# Designing a minibinder for Paragonimus dynein light chain

The starting design is a 91-residue minibinder that lays its seventh strand alongside a strand of the target, dynein light chain from Paragonimus.

Target sequence: MVTVDIRHTEMEDEMKTAAVDAATHASENFTTEKEMAAYIKSQFDKKFKPVWHCVAGRDFGSYVTHHGGHIIYFYIDDRAFLLFKTG

Starting binder sequence: SPPLEKSLRTKDGYLAVATLKDGRKAVVLRIYNKKGKLVFDKEQKDDSVTRAIFKISDRGKRIAFILLIRGIKDPDDIYLRITLVRKKDLQ

Backbone model:
């Protein structure tokens, strides 16, 4: 059982679901936040048009320029994920 | 006036139920198998207030409980909380 808090997104339901699924898989299968972020970015570059970027961690602020409609900021339990597209 | 309880019967026979209690300060999430046995039971009490049970969804391998939450730091901060339960973890 995991809890996901979606704090901000411009994504439609399909892409939103894909982000949560990729991050849930990453949280279950990797131990470092760098590995989780790399996996999520890689999955999104493969499934959707590149270029995607992912940040995973705790207690970070962010302000990024992104491709319209292609950003999500969410928590899985106590860990934050920011996923967005440029280009 | 959102309902205090919602349920979903999945196509493979689970019954998922979400119930708001204690003036929306607690939510209870339950899943029953097709034989009626309780196979998942989670009470969530925290500093946030559940505004509504938005949706219960069958995602094939997982059951999703989707809640509308009011944030603690900013009461105007309204967000979705999704609790995901894997069916393979159920008895």
């Amino acid at each position: 059982m995991v809890t996901v808090d979606i704090r901000h997104t411009e994504m439609e339901d399909e892409m939103k679901t894909a982000a949560v699924d990729a991050a849930t898989h990453a949280s279950e299968n990797f131990t470092t936040e760098k590995e989780m972020a790399a996996y999520i970015k890689s999955q999104f570059d493969k499934k959707f048009k590149p270029v995607w970027h992912c940040v995973a961690g705790r207690d970070f602020g962010s302000y990024v320029t992104h491709h319209g409609g292609h950003i999500i900021y969410f928590y899985i339990d106590d860990r934050a994920f920011l996923l967005f597209k440029t280009g | 006036s959102p309902p205090l309880e919602k349920s979903l019967r999945t196509k493979d026979g689970y019954l998922a139920v979400a119930t708001l209690k204690d003036g929306r300060k607690a939510v209870v999430l339950r899943i029953y198998n097709k034989k009626g046995k309780l196979v998942f039971d989670k009470e969530q009490k925290d500093d946030s207030v559940t505004r509504a049970i938005f949706k219960i969804s069958d995602r094939g391998k997982r059951i999703a409980f989707i809640l509308l939450i009011r944030g603690i730091k900013d009461p105007d901060d309204i967000y979705l909380r999704i609790t995901l339960v894997r069916k393979k973890d159920l008895q």

All structures and binding effects described here are computed, and none is an experimental measurement.

Binder residues Leu80, Ile82 and Leu84 form backbone hydrogen bonds with target Ile6, Val4 and Val2, respectively. Binder Asp77 makes a salt bridge with target Arg7, as does binder Arg81 with target Asp5. The binder's Tyr79 rests against target Asp5 and Arg7, while its Phe40, Lys42 and Thr83 gather around target Met1.

Each candidate is made from the best design so far and compared with it. Substitutions are always in the binder, and are carried forward only when the candidate is predicted to bind better.

## Candidate 1

Arg86, on the pairing strand, only grazes target Glu28. What does Arg86Lys do?

Prediction: Binding is unchanged. The lysine forms a salt bridge with Glu28, but this brings no clear benefit, and the starting design stays.

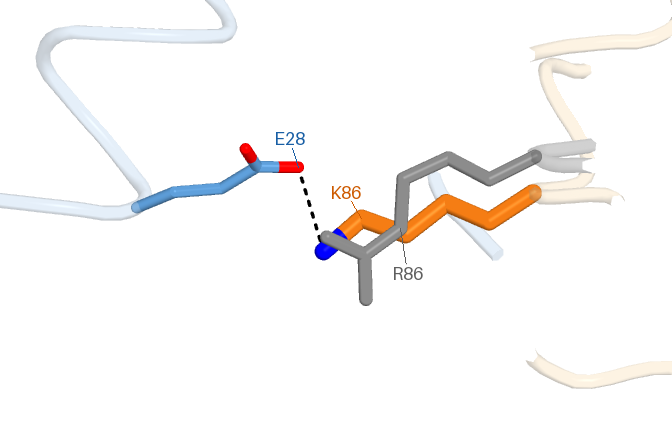
Arg86Lys beside target Glu28, with the old side chain gray, the new one orange and target residues blue. Throughout, dashed lines are the polar contacts of just the one model drawn; a bond that most other predictions lack is treated as absent in the text.

## Candidate 2

Thr83 lies against target Met1. How does Thr83Ile fare?

Prediction: The modelled interaction gets stronger, making this the best design so far. Isoleucine keeps the Met1 contact, although binder Leu84 stops packing against target Val2. A fully nonpolar side chain probably suits methionine better, while retaining the branched shape that strands favor.

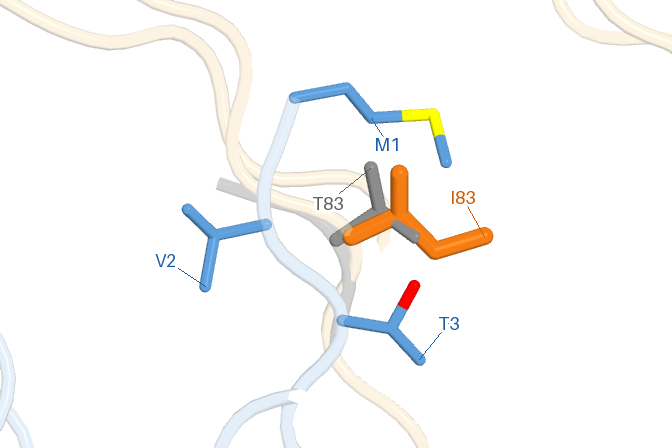
Thr83Ile with target Met1, Val2 and Thr3.

## Candidate 3

Loop residues Gly23 and Lys73 make no lasting contact with the target. Does Gly23Glu/Lys73Glu matter?

Prediction: Binding stays about level, and the pair is dropped. Neither glutamate engages the target, so the added negative charge finds no partner there.

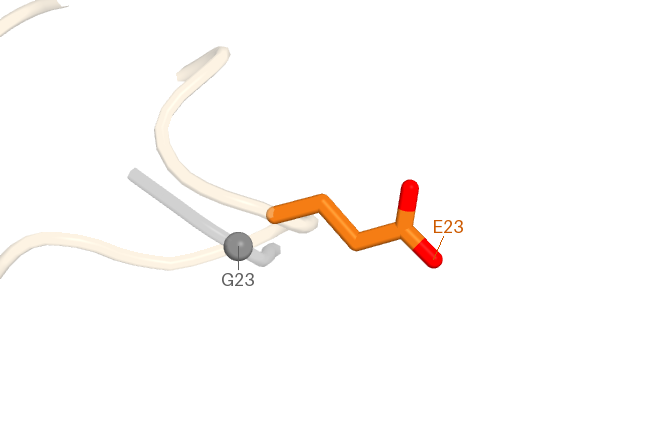
Gly23Glu, with no target residue near enough to draw.

## Candidate 4

Tyr79 packs against target Asp5 and Arg7, and Leu80 bonds to target Ile6 through its backbone. What follows from Tyr79Trp/Leu80Ala?

Prediction: There is a large predicted loss. Tryptophan only brushes Asp5 and Ile6, and binder Asp77 loses its salt bridge to Arg7. Alanine keeps the backbone bond and packs against Ile6, and binder Leu84 regains target Val2. The bulkier ring may fit poorly, but either substitution could be responsible.

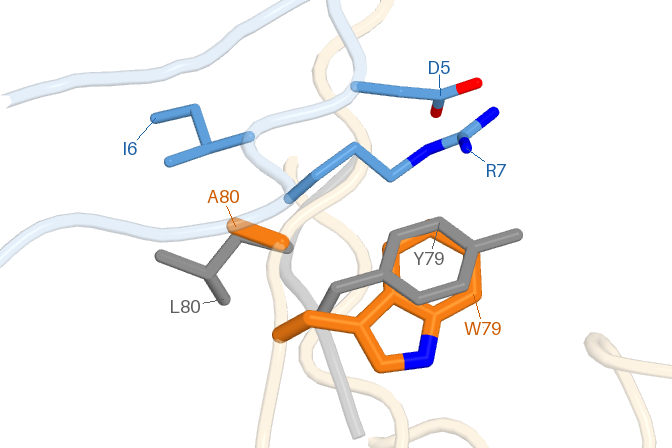
Tyr79Trp/Leu80Ala with target Asp5, Ile6 and Arg7.

## Candidate 5

What if Tyr79Gln replaces the ring on target Asp5 and Arg7 with a flexible polar side chain?

Prediction: Binding is essentially unchanged, so tyrosine stays. Glutamine makes only glancing contact with target Ile6 and Arg7, and the Asp77 salt bridge disappears. New contacts may compensate: binder Arg59 pairs with target Asp21, binder Arg62 meets target Thr24, and binder Leu80 packs against Ile6.

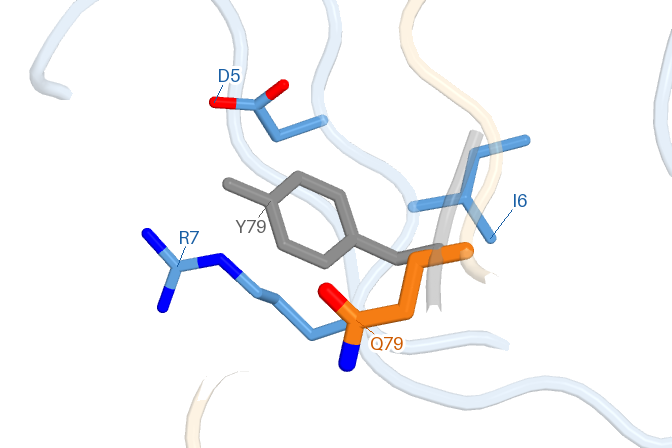
Tyr79Gln with target Asp5, Ile6 and Arg7.

## Candidate 6

Arg81 lies against target Thr3 and Asp5 and forms a salt bridge with the latter. What is the effect of Arg81Val?

Prediction: This is a far poorer predicted binder. The model cannot place it on the target with confidence, so no new contacts can be described. Valine is short and uncharged, which suggests that arginine's reach and charge help anchor the strand.

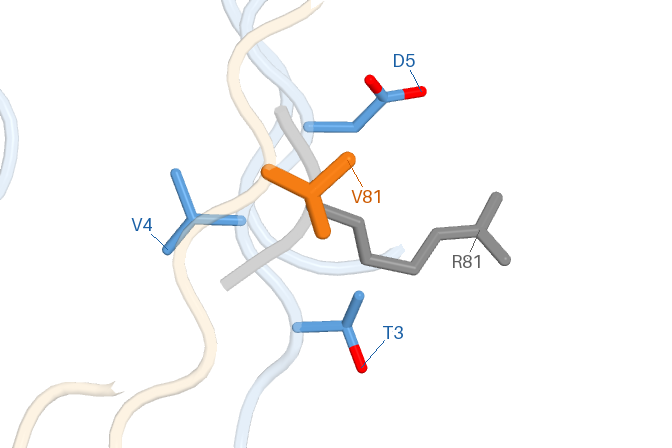
Arg81Val with target Thr3, Val4 and Asp5.

## Candidate 7

Lys42, on the fourth strand, touches target Met1. How does Lys42Arg compare?

Prediction: The modelled interaction is much the same, and lysine stays. Arginine also rests on Met1, presumably because either long side chain can supply that contact.

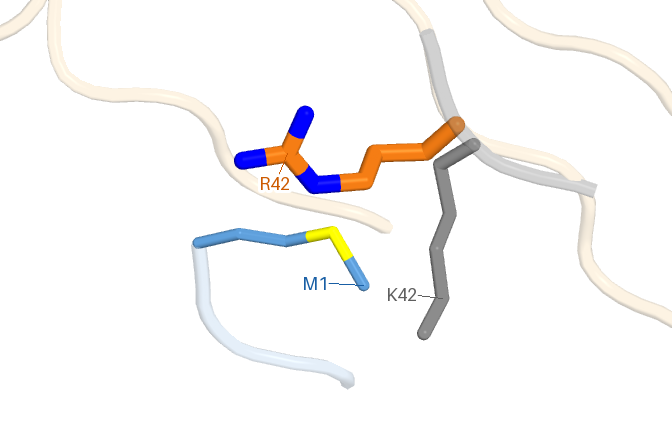
Lys42Arg with target Met1.

## Candidate 8

What happens when Arg86Pro removes the arginine that skims target Glu28?

Prediction: There is no clear gain or loss, and arginine stays. Proline grazes target Met1, while binder Ile83 picks up target Thr3 and binder Leu84 regains target Val2. Position 86 lies beyond the paired stretch, which may explain why proline is tolerated.

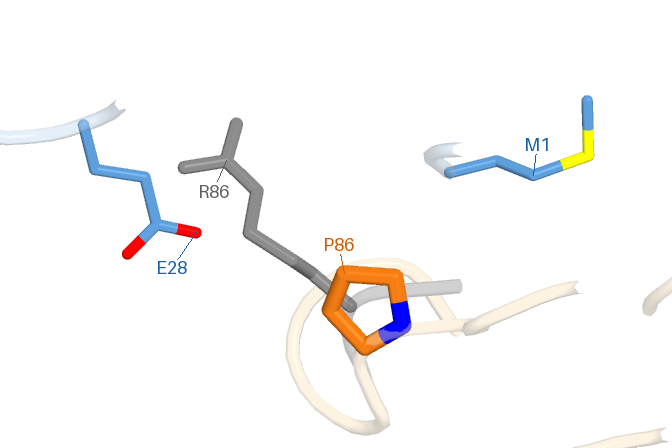
Arg86Pro with target Met1 and Glu28.

## Candidate 9

Loop residue Arg59 has no regular target contact, while Tyr79 covers target Asp5 and Arg7. What does Arg59Phe/Tyr79Phe do?

Prediction: Binding holds steady, and neither substitution is kept. Phe59 finds no stable contact, and Phe79 packs as tyrosine did, suggesting that the hydroxyl is dispensable.

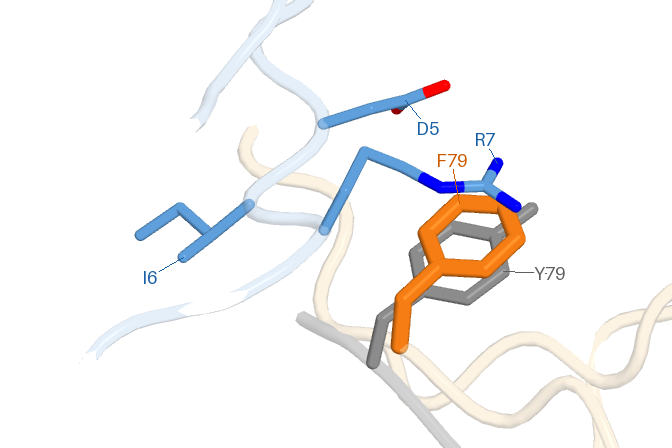
Tyr79Phe with target Asp5, Ile6 and Arg7.

## Candidate 10

Tyr79 sits on target Asp5 and Arg7, and Ile82 shares a backbone bond with target Val4. How does Tyr79Glu/Ile82Trp perform?

Prediction: Binding is greatly reduced. Glutamate makes little contact with target Ile6 and Arg7, and the Asp77 salt bridge is lost. Tryptophan keeps the backbone bond and packs against target Val4, Thr17 and Val20, while binder Arg59 pairs with target Asp21. Crowding by tryptophan or repulsion between glutamate and Asp5 could outweigh these additions, but neither substitution is tested alone.

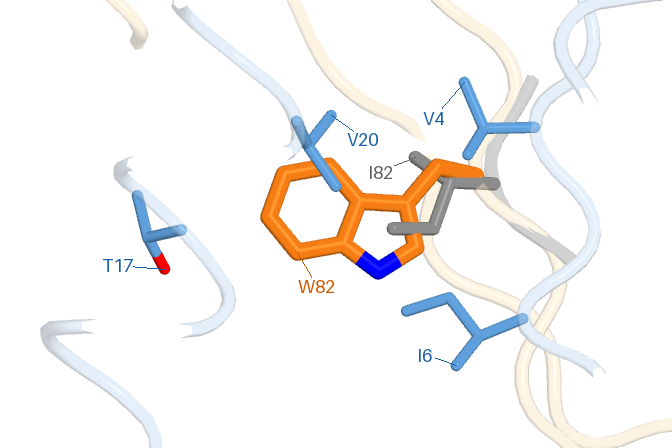
Ile82Trp with target Val4, Ile6, Thr17 and Val20.

## Candidate 11

Leu80 meets target Ile6 through a backbone hydrogen bond. What comes of Leu80Glu?

Prediction: Binding is improved, and this becomes the best design so far. Glutamate keeps the bond, packs against Ile6 and forms a salt bridge with Lys16 on the target's helix. Binder Ile83 and Leu84 also gain packing on target Thr3 and Val2, respectively. The likely benefit is a complementary charge added without disturbing the strand pairing.

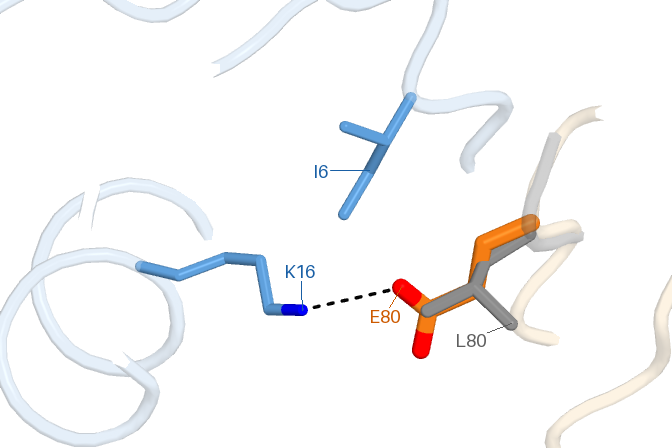
Leu80Glu with target Ile6 and Lys16.

## Candidate 12

Leu84 both packs against target Val2 and bonds to its backbone. What does Leu84His change?

Prediction: The modelled interaction gets much weaker. Histidine keeps the backbone bond but loses the packing. Candidate 2 lost that packing without harm, so the likelier problem is a polar ring in largely nonpolar surroundings.

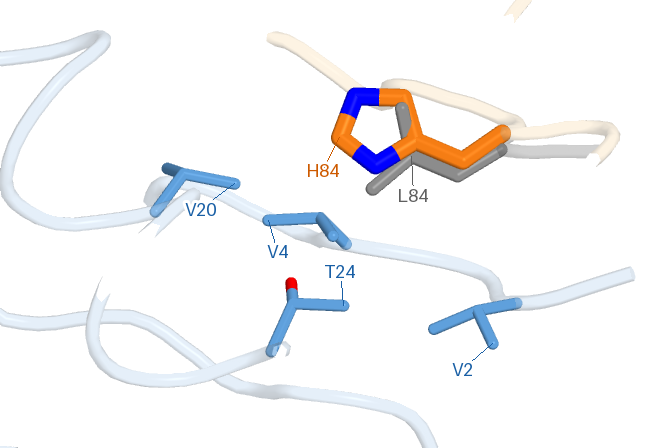
Leu84His with target Val2, Val4, Val20 and Thr24.

## Candidate 13

Phe54 and Leu68, on the fifth and sixth strands, have no persistent target contacts. What is the result of Phe54Lys/Leu68Asn?

Prediction: The candidate is predicted to bind better and becomes the best design so far. Lys54 sits near the like-charged target Lys16, Asn68 makes no steady contact, and binder Arg81 loses its packing on target Asp5 while keeping the salt bridge. These contacts do not explain the gain, and neither substitution can be credited alone.

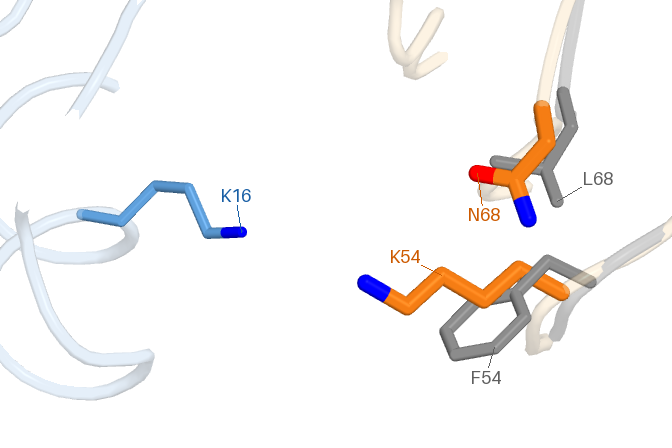
Phe54Lys/Leu68Asn with target Lys16.

## Candidate 14

Tyr79 still lies across target Asp5 and Arg7. How does Tyr79Pro fare?

Prediction: The result is a poorer predicted binder. Proline only brushes target Ile6, and the Asp77 salt bridge to Arg7 is lost. Its short ring probably cannot replace tyrosine's packing, and it may also distort the strand.

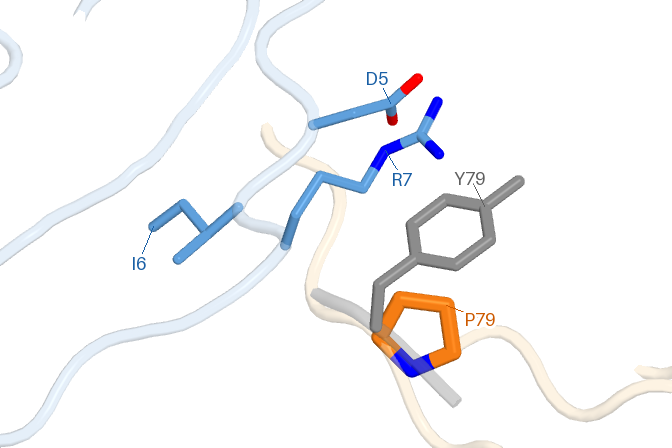
Tyr79Pro with target Asp5, Ile6 and Arg7.

## Candidate 15

What about Tyr79Val, which puts a small, branched residue in place of the ring on target Asp5 and Arg7?

Prediction: Binding is reduced. Valine makes only light contact with target Ile6 and Arg7, and the Asp77 salt bridge again disappears. Valine suits strands, so the likely shortfall is reach. The longer glutamine lost similar contacts without penalty, though in an earlier design and with new contacts elsewhere.

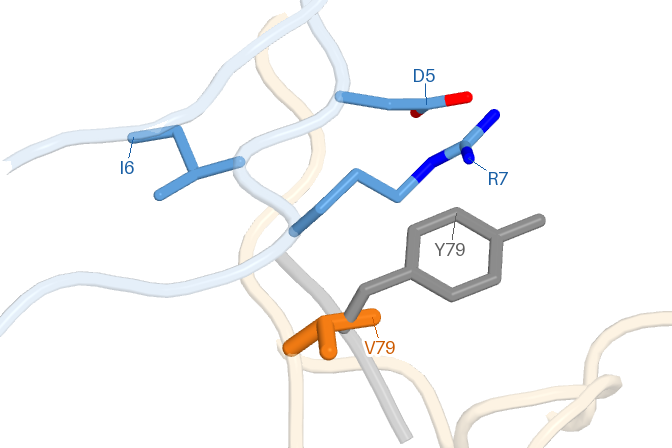
Tyr79Val with target Asp5, Ile6 and Arg7.

## Candidate 16

Loop residue Arg24 has no steady target contact, and Arg86 just reaches target Glu28. Does Arg24Lys/Arg86Lys make a difference?

Prediction: Binding is about the same, and the pair is not kept. Lys24 does not engage the target. Lys86 pairs with Glu28, as in candidate 1, again without clear benefit.

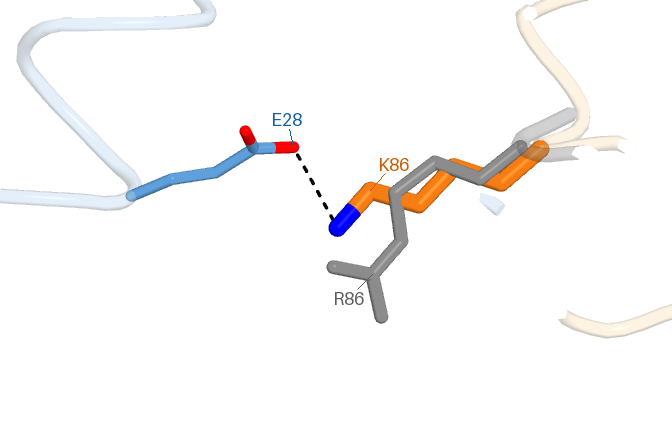
Arg86Lys with target Glu28.

## Candidate 17

Arg59 now rests against target Thr17, and Tyr79 against target Asp5 and Arg7. What does Arg59Tyr/Tyr79Val do?

Prediction: The candidate is predicted to bind far worse. Tyr59 keeps the Thr17 contact and binder Leu84 gains target Val4, but Val79 only grazes target Ile6 and the Asp77 salt bridge is lost. Tyr79Val alone costs less, so Arg59Tyr appears to add to the loss, for reasons the contacts leave unclear.

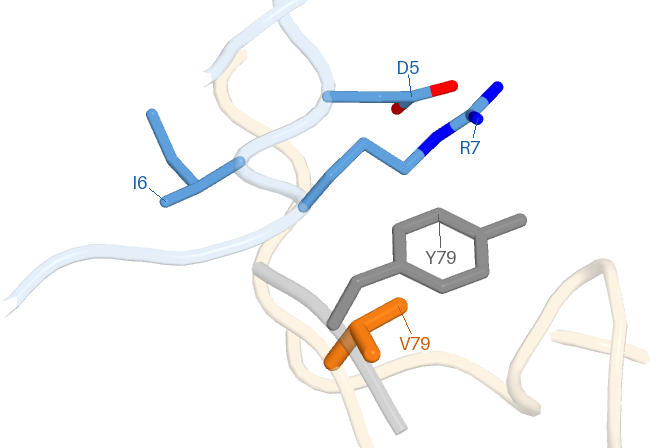
Tyr79Val with target Asp5, Ile6 and Arg7.

## The final design

Candidate 13 is the overall best, carrying Phe54Lys/Leu68Asn/Leu80Glu/Thr83Ile. It is predicted to bind far better than the starting design, with a confidently modelled interface. Beyond the paired strand, binder Arg59 touches target Thr17, and binder Arg62 packs against target Thr24 and forms a salt bridge with target Glu28.

Final binder sequence: SPPLEKSLRTKDGYLAVATLKDGRKAVVLRIYNKKGKLVFDKEQKDDSVTRAIKKISDRGKRIAFILNIRGIKDPDDIYERIILVRKKDLQ

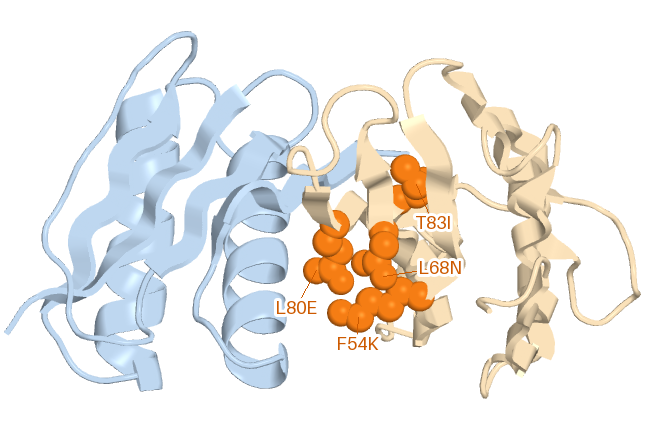
The final complex, with the target pale blue, the binder pale orange and side chains that differ from the start as orange spheres.

## What this target wants from a binder

The predictions favor a strand whose positions 80, 82 and 84 pair with the backbone of target Ile6, Val4 and Val2. Along it, they favor glutamate at 80 for target Lys16, arginine at 81 for target Asp5, isoleucine at 83 for target Met1, and leucine at 84 for target Val2. At 79, tyrosine or phenylalanine covers target Asp5 and Arg7 and preserves the salt bridge from binder Asp77, though glutamine is tolerated in an earlier design. Lys54 and Asn68 are favored as a pair, for no evident reason.

The predictions disfavor valine or proline at 79, valine at 81 and histidine at 84. Tryptophan at 79 or 82 warrants caution, although each was tried only alongside another substitution. The changes tried at binder positions 23, 24, 42, 73 and 86 make little predicted difference, even when they add a salt bridge.